The target is a DUF7674 domain-containing protein.

Target sequence: MKQFNESLVRKMERLASITISSLQLGKKARTKRCLALADELLSKGNEEMKNAITNVYLYSVSHYLELNRYPISKMLPVTLRNEYVKQINTSGV

Starting binder: MIKEWKEAIKKITDPKLKKIAKLALKDYIKERKELRELKRELKKELKKNKNDPEKAKKLKEAIRAVQRYLNLVYFHAKHILDILKEAIKN

In silico complex, binder last:
């Protein structure tokens, strides 16, 4: 099993935190940029990047959006949204 | 940090990621400018009101709050830059 890249995991934890903080502060432009960045890296990044975004960033951000009843399907760009749907389908739904 | 950000953008080959990075830098520059202007205005008001203790106290508190938010904006931008640099490596 490939060892987690601790630096990349930490970076995605912070990006998730920045996204959530921006939502709480009403900073729509920053929120949009964070989501777009994660979406493009999930689409075009190497496997380590994709795994960190999927398992760390998306997991944290989607959980926050669900708990706070955000319109998650409208907020997530397409690559993140598709991955979110996959996670729901495999998590025992 | 802006110079480092511009250098990172030059190295991005993915056109969509490059656009995202440019917009994020533009957002940072704009927000930093607005907060620095607000801080400057608050310091000017503090000088005018140094003989009113209650107003001076509130203005000092506002200046500190603006500075905390400037720090937050800086660290958010620095972290995004670190992610862009990581993406460029591969």
């Amino acid at each position: 099993m490939k060892q987690f890249n601790e630096s990349l995991v930490r970076k995605m934890e912070r990006l998730a935190s920045i996204t959530i903080s921006s939502l709480q502060l009403g900073k729509k432009a920053r929120t949009k940029r964070c989501l777009a960045l994660a979406d493009e890296l999930l689409s075009k990044g190497n496997e380590e990047m994709k795994n960190a975004i999927t398992n760390v960033y998306l997991y944290s951000v989607s959980h926050y959006l669900e708990l706070n009843r955000y319109p998650i399907s409208k907020m997530l760009p397409v690559t993140l949204r598709n991955e979110y749907v996959k996670q729901i389908n495999t998590s025992g739904v | 940090m802006i110079k480092e950000w511009k250098e990172a953008i030059k190295k991005i080959t993915d056109p969509k990621l490059k656009k995202i990075a440019k917009l994020a830098l533009k957002d940072y520059i704009k927000e930093r400018k607005e907060l620095r202007e607000l801080k400057r205005e608050l310091k000017k008001e503090l000088k005018k009101n140094k003989n009113d203790p209650e107003k001076a106290k509130k203005l000092k508190e506002a200046i500190r709050a603006v500075q905390r938010y400037l720090n937050l904006v800086y660290f958010h931008a620095k972290h995004i830059l670190d992610i862009l640099k990581e993406a460029i490596k591969n």

All structures and binding changes here are computational predictions, not measurements.

Trial 1. Should the binder with Asp82Glu, Ile83Val, Lys89Ser and Asn90Gln be considered a gain-of-binding variant?

Result: Yes, it is predicted to gain binding, and becomes the incumbent, the design that subsequent substitutions build on. The smaller Val83 keeps the target's Met12 and Leu15 and trades Lys11 for Leu37, a fully hydrophobic setting. Gln90, longer than asparagine, adds hydrogen bonds to target Asn46 and reaches Met49. Elsewhere, binder Ala24 and Ile80 now meet target Arg33 and Cys34, respectively. Glu82 and Ser89 make little or no contact, so positions 83 and 90 seem the likelier contributors.

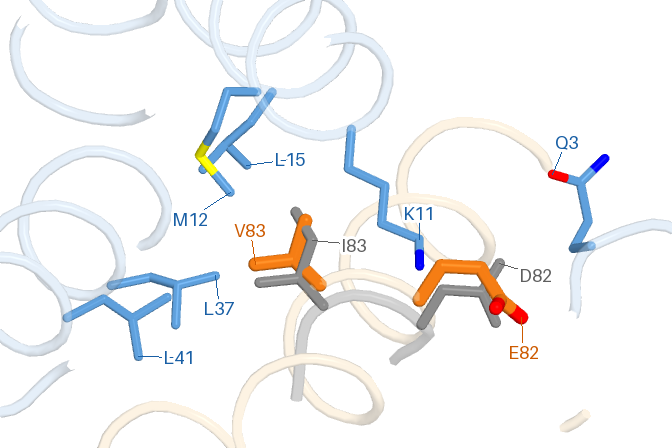
Ile83Val and Asp82Glu near target Lys11, Met12, Leu15 and Leu37, with old side chains gray, new ones orange and target residues blue. Only one of the repeated predictions is pictured each time, with dashes for its possible hydrogen bonds; a bond that most other predictions lack is treated as absent in the text.

Trial 2. Do Leu17Lys, Ile80Phe and Gln90His make this a weaker binder?

Result: Yes, far weaker in the prediction. In the incumbent, Leu17 rests against target Glu40 and Leu41, Ile80 against Cys34, and Gln90 bonds to Asn46. The variant cannot be placed reliably, so a charge beside Leu41 or crowding at Cys34 are only possible causes.

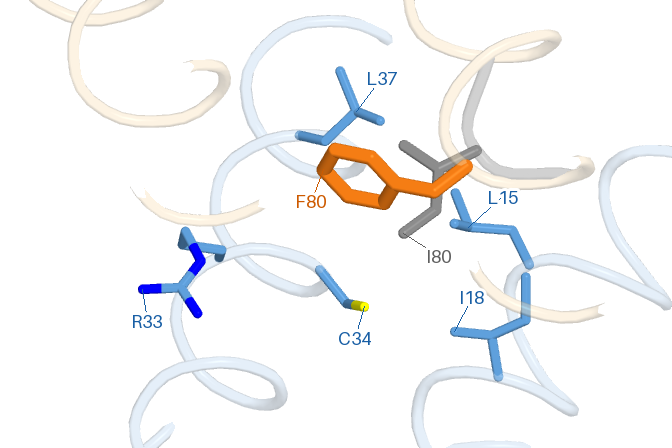
Ile80Phe with target Ile18, Cys34 and Leu37.

Trial 3. Would Asp14Asn, Lys16Arg, Tyr69Glu and His79Gln help or hurt the interaction?

Result: Neither, really; predicted binding is about the same, and the incumbent stays. Asn14 replaces a like-charge encounter with target Glu40 with a hydrogen bond, Glu69 forms a salt bridge to target Lys27, and Gln79 hydrogen-bonds to target Arg14. However, Arg16 lacks the bridge that lysine makes to Glu40. Gains and losses may cancel.

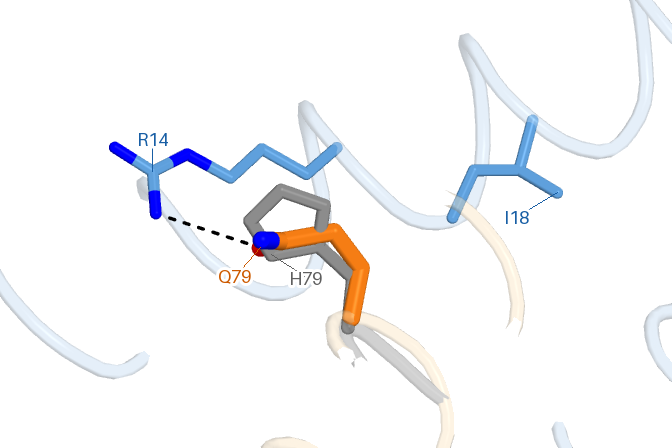
His79Gln with target Arg14 and Ile18.

Trial 4. How do Lys16His, Ile20Lys, His79Gln and Gln90Phe affect recognition of the target?

Result: Predicted recognition suffers badly. The salt bridge to target Glu40 moves from binder position 16 to 20, which gives up target Leu37. Gln79 keeps histidine's neighbours, while Phe90 touches more surface but cannot reproduce glutamine's hydrogen bonds to target Asn46. Binder Leu23 and Ala24 both leave target Arg33, suggesting that their helix sits less snugly.

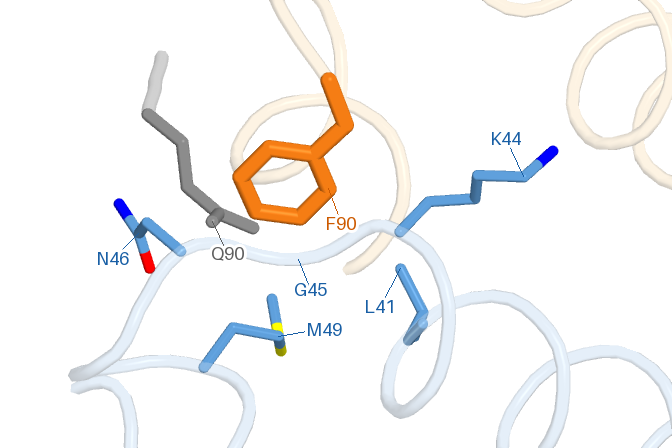
Gln90Phe near target Leu41, Asn46 and Met49, with the old binder laid onto the new pose.

Trial 5. Relative to the incumbent, would Ala24Met, Asp27Leu, Ile80Leu and Gln90Lys be expected to raise or lower binding?

Result: Lower it sharply, the model predicts. Binder Ala24 and Asp27 normally share target Arg33, one by packing and the other by a salt bridge. Leucine cannot pair with that charge, and methionine may be too large for alanine's place, but no dependable complex emerges to check either idea.

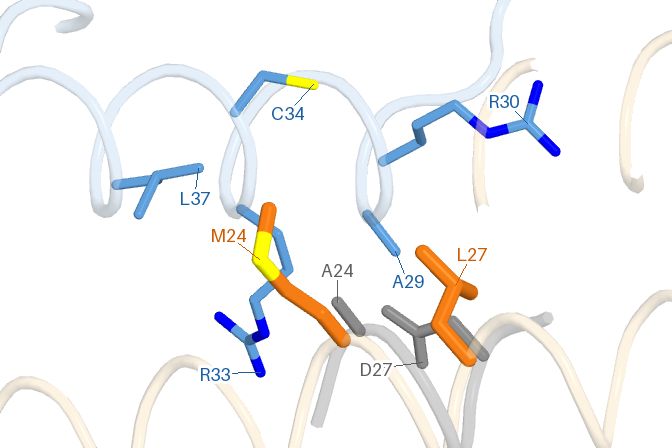
Asp27Leu and Ala24Met with target Arg30 and Arg33.

Trial 6. Do Leu23Phe, Ala24Gln, Asp27Ser and Gln90Phe give a gain-of-binding variant?

Result: No, it loses a great deal of predicted binding. Binder Leu23, Ala24 and Asp27 all engage target Arg33, and here they change together, again removing the acid. Disrupting that cluster is a plausible cause, although Gln90's polar side chain goes too and the new arrangement is uncertain.

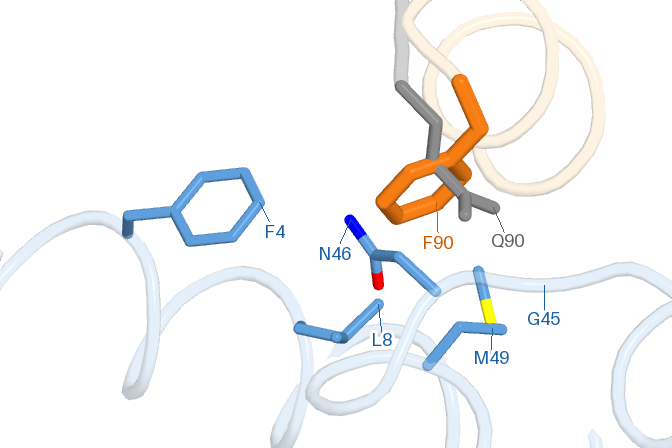
Gln90Phe with target Gly45, Asn46 and Met49.

Trial 7. Do Lys16Leu, Leu23Ala and Ile80Asn weaken the binder?

Result: Yes, it is predicted to be much weaker. The substitutions remove the charge that pairs with target Glu40, shorten the side chain against Arg33, and put a polar amide where isoleucine meets Cys34. Any of these could hurt, and the model finds no convincing placement to distinguish them.

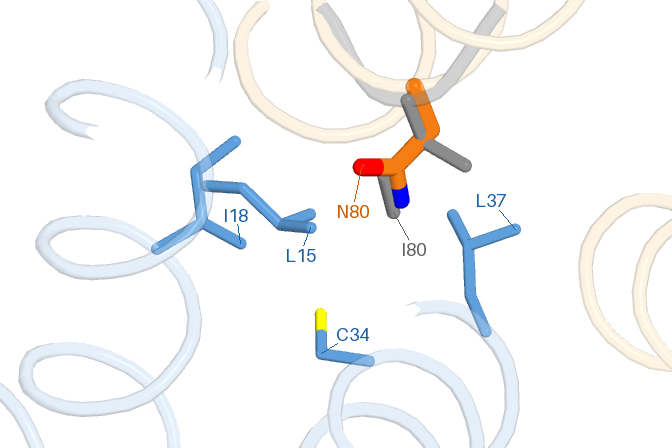
Ile80Asn near target Cys34 and Leu37, with the variant laid onto the incumbent's pose.

Trial 8. Would Pro53Ser, His79Glu and Leu84Phe help or hurt?

Result: They help predicted binding, and this becomes the incumbent. Glu79 turns simple packing against target Arg14 into a salt bridge while still touching Ile18. The larger Phe84 rests on target Leu37, which leucine only grazes, and binder Ile80 picks up target Arg30. Ser53 has no lasting contact, so charge pairing and fuller packing probably explain the gain.

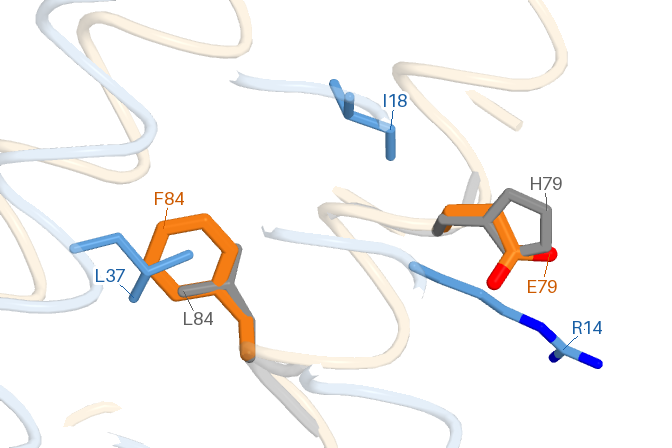
His79Glu and Leu84Phe with target Arg14, Ile18 and Leu37.

Trial 9. What do Leu72Met, His76Thr, Phe84Trp and Glu86Asp do to recognition?

Result: Modelled recognition suffers greatly. Asp86 retains the salt bridge to target Lys11 but, one carbon shorter, loses Leu8. Thr76 and Trp84 keep their predecessors' partners, and Met72 loses a faint touch on target Leu25. Binder Glu79 and Ile80 also slip off target Ile18 and Arg30, respectively. Small packing losses may add up, though they do not clearly explain so large a drop.

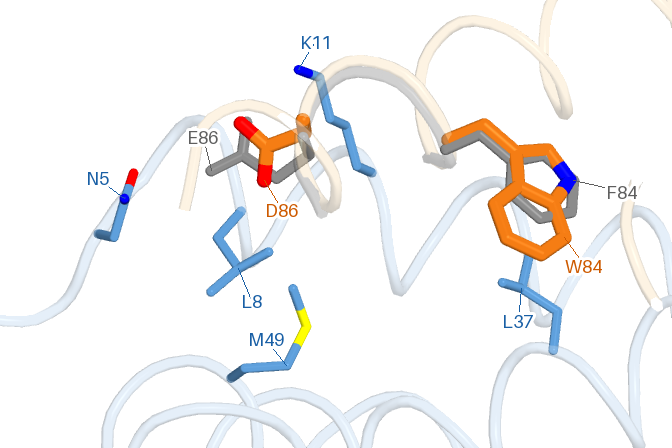
Glu86Asp and Phe84Trp with target Leu8, Lys11 and Leu37.

Trial 10. Compared with the incumbent, should His76Asn, Val83Leu and Gln90Asn raise or lower binding?

Result: They are expected to lower it substantially. The incumbent's His76 lies against target Ile18 and Arg30, and its Val83 among target Met12, Leu15 and Leu37, while its Gln90 now only brushes Asn46. That points tentatively to a poor fit at 76 or 83, although the variant has no trustworthy pose.

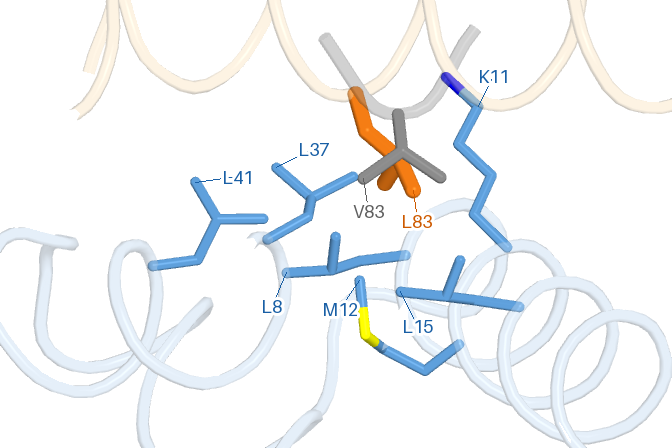
Val83Leu with target Met12, Leu15 and Leu37.

Trial 11. Do Lys16Ile, His76Arg, Ile80Glu and Phe84Trp make a weaker binder?

Result: Yes, a far weaker one by prediction. The model cannot settle on a complex, but the incumbent offers clues. Arg76 would bring positive charge toward target Arg30, Glu80 would put an acid against hydrophobic Ile18 and Cys34 of the target, and Ile16 cannot bridge to target Glu40.

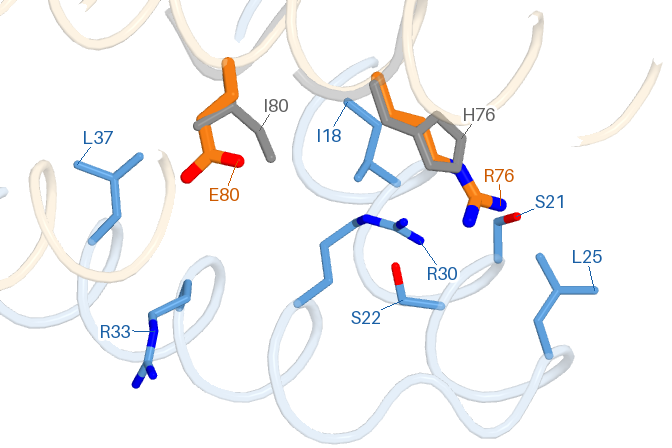
Ile80Glu and His76Arg near target Ile18 and Arg30, with the variant laid onto the incumbent's pose.

Trial 12. Would Leu23Gln, Glu31Trp, His76Glu and Ile80Trp help or hurt the interaction?

Result: Hurt, and severely, according to the model. Binder Glu31 bridges to both Lys27 and Arg30 of the target, which tryptophan cannot do. A second tryptophan may overfill Ile80's space between target Ile18, Arg30 and Cys34. The new contacts are too uncertain to read.

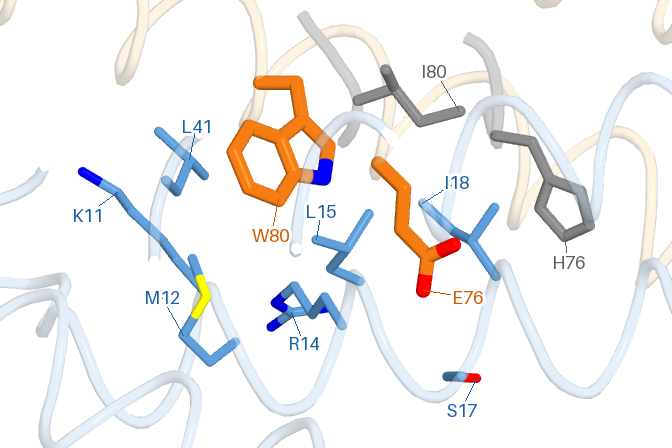
Ile80Trp and His76Glu with target Arg14, Leu15 and Ile18.

Trial 13. How does recognition respond to Asp14Leu, Leu17Tyr, Ala24Ile and Leu72His?

Result: It suffers heavily in the prediction. Tyr17 adds target Leu37 and a hydrogen bond to Glu40's backbone, Ile24 stays on target Arg33, Leu14 loses contact, and His72 merely skims the surface. Meanwhile, binder His76 and Ile80 lose target Arg30, and binder Glu79 loses target Ile18. Extra bulk on one helix may unseat its neighbour.

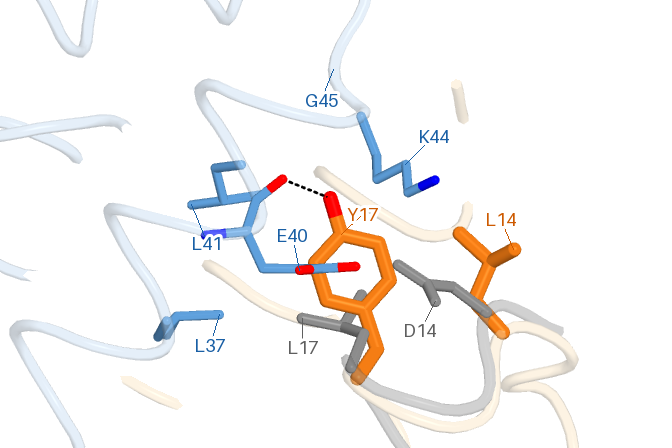
Leu17Tyr and Asp14Leu with target Leu37, Glu40 and Leu41.

Trial 14. Would Glu79Gln, Ile80Phe and Val83Glu raise or lower binding relative to the incumbent?

Result: Lower it, by a wide predicted margin. Gln79 lacks the charge for a salt bridge to target Arg14, Phe80 adds bulk, and Glu83 would carry a charge into the target's Met12, Leu15 and Leu37 patch. Burying an unpaired charge is usually costly, but without a reliable pose this remains an inference.

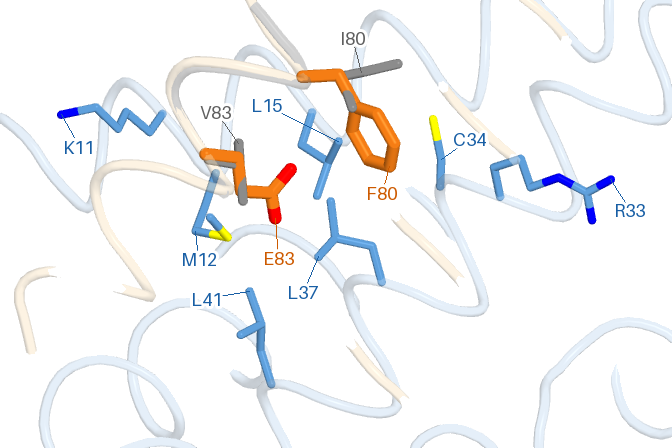
Val83Glu and Ile80Phe near target Met12, Leu15 and Cys34, with the variant laid onto the incumbent's pose.

Trial 15. Should Asp14Asn, Tyr69Glu, Val73Leu and Ala77Thr count as a gain-of-binding combination?

Result: Yes, it gains predicted binding and becomes the incumbent. Asn14 hydrogen-bonds to target Glu40 in place of a repulsion, and Glu69 converts packing on target Lys27 into a salt bridge. Both also appear in the neutral trial 3, so their company seems to matter: here binder Lys16 is kept and position 79 is glutamate. Leu73 only grazes target Arg30 and Thr77 has no stable contact, though either could act indirectly.

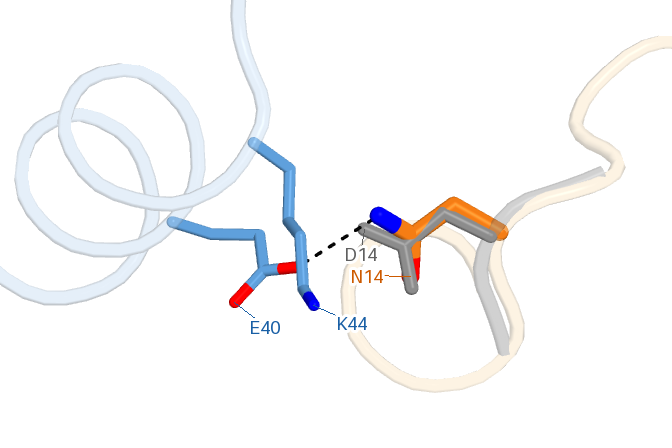
Asp14Asn with target Glu40 and Lys44.

Trial 16. Do Glu31Arg, His76Phe, Ile80Val and Val83Lys make the binder weaker?

Result: Yes, computed binding is far weaker. Arg31 reverses the charge facing target Lys27 and Arg30, and Phe76 cannot supply the hydrogen bond histidine now makes to Arg30. Val80 trims a well-packed side chain, while Lys83 brings charge to a hydrophobic patch. All are plausible costs, but no credible complex is available to separate them.

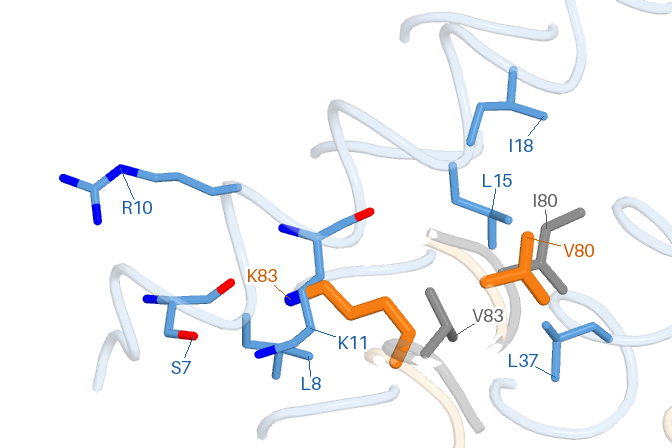
Val83Lys and Ile80Val near target Leu15, Ile18 and Leu37, with the variant laid onto the incumbent's pose.

The best design is that of trial 15, which also carries the substitutions from trials 1 and 8. It is predicted to bind far better than the starting binder.

Final sequence: MIKEWKEAIKKITNPKLKKIAKLALKDYIKERKELRELKRELKKELKKNKNDSEKAKKLKEAIRAVQRELNLLYFHTKEILEVFKEAISQ

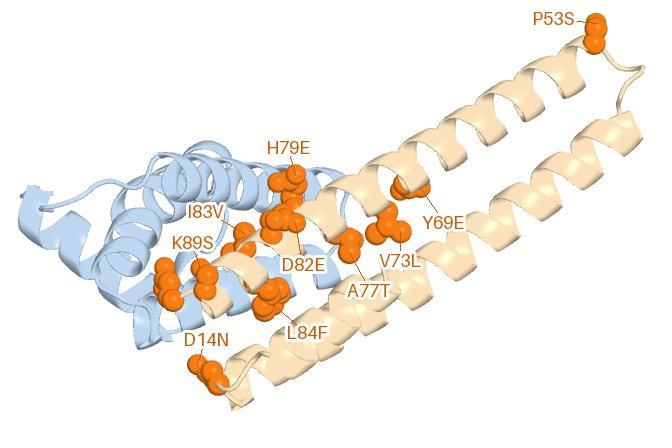
The final complex, with the target pale blue, the binder pale orange and side chains that differ from the start as orange spheres.

What does this target want? The predictions favor a closely fitted hydrophobic centre: binder Ile80 against target Ile18 and Cys34, Val83 against target Met12, Leu15 and Leu37, and binder Ile20 and Phe84 on that same Leu37. Beside them, binder His76 combines packing with a hydrogen bond to target Arg30. Every variant replacing His76 or Ile80 fares far worse, though neither is ever changed alone.

Around this centre, the predictions favor complementary charges. The target's Lys11, Arg14 and Arg33 pair with binder Glu86, Glu79 and Asp27, respectively, and its Lys27 and Arg30 patch with binder Glu31 and Glu69. Target Glu40 suits a lysine at binder position 16 and a neutral amide at 14, while the binder's Gln90 reaches target Asn46 and Met49. The combinations to avoid put charge at binder positions 17, 20, 80 or 83, enlarge 24, 80 or 83, or remove the acids at 27 and 31.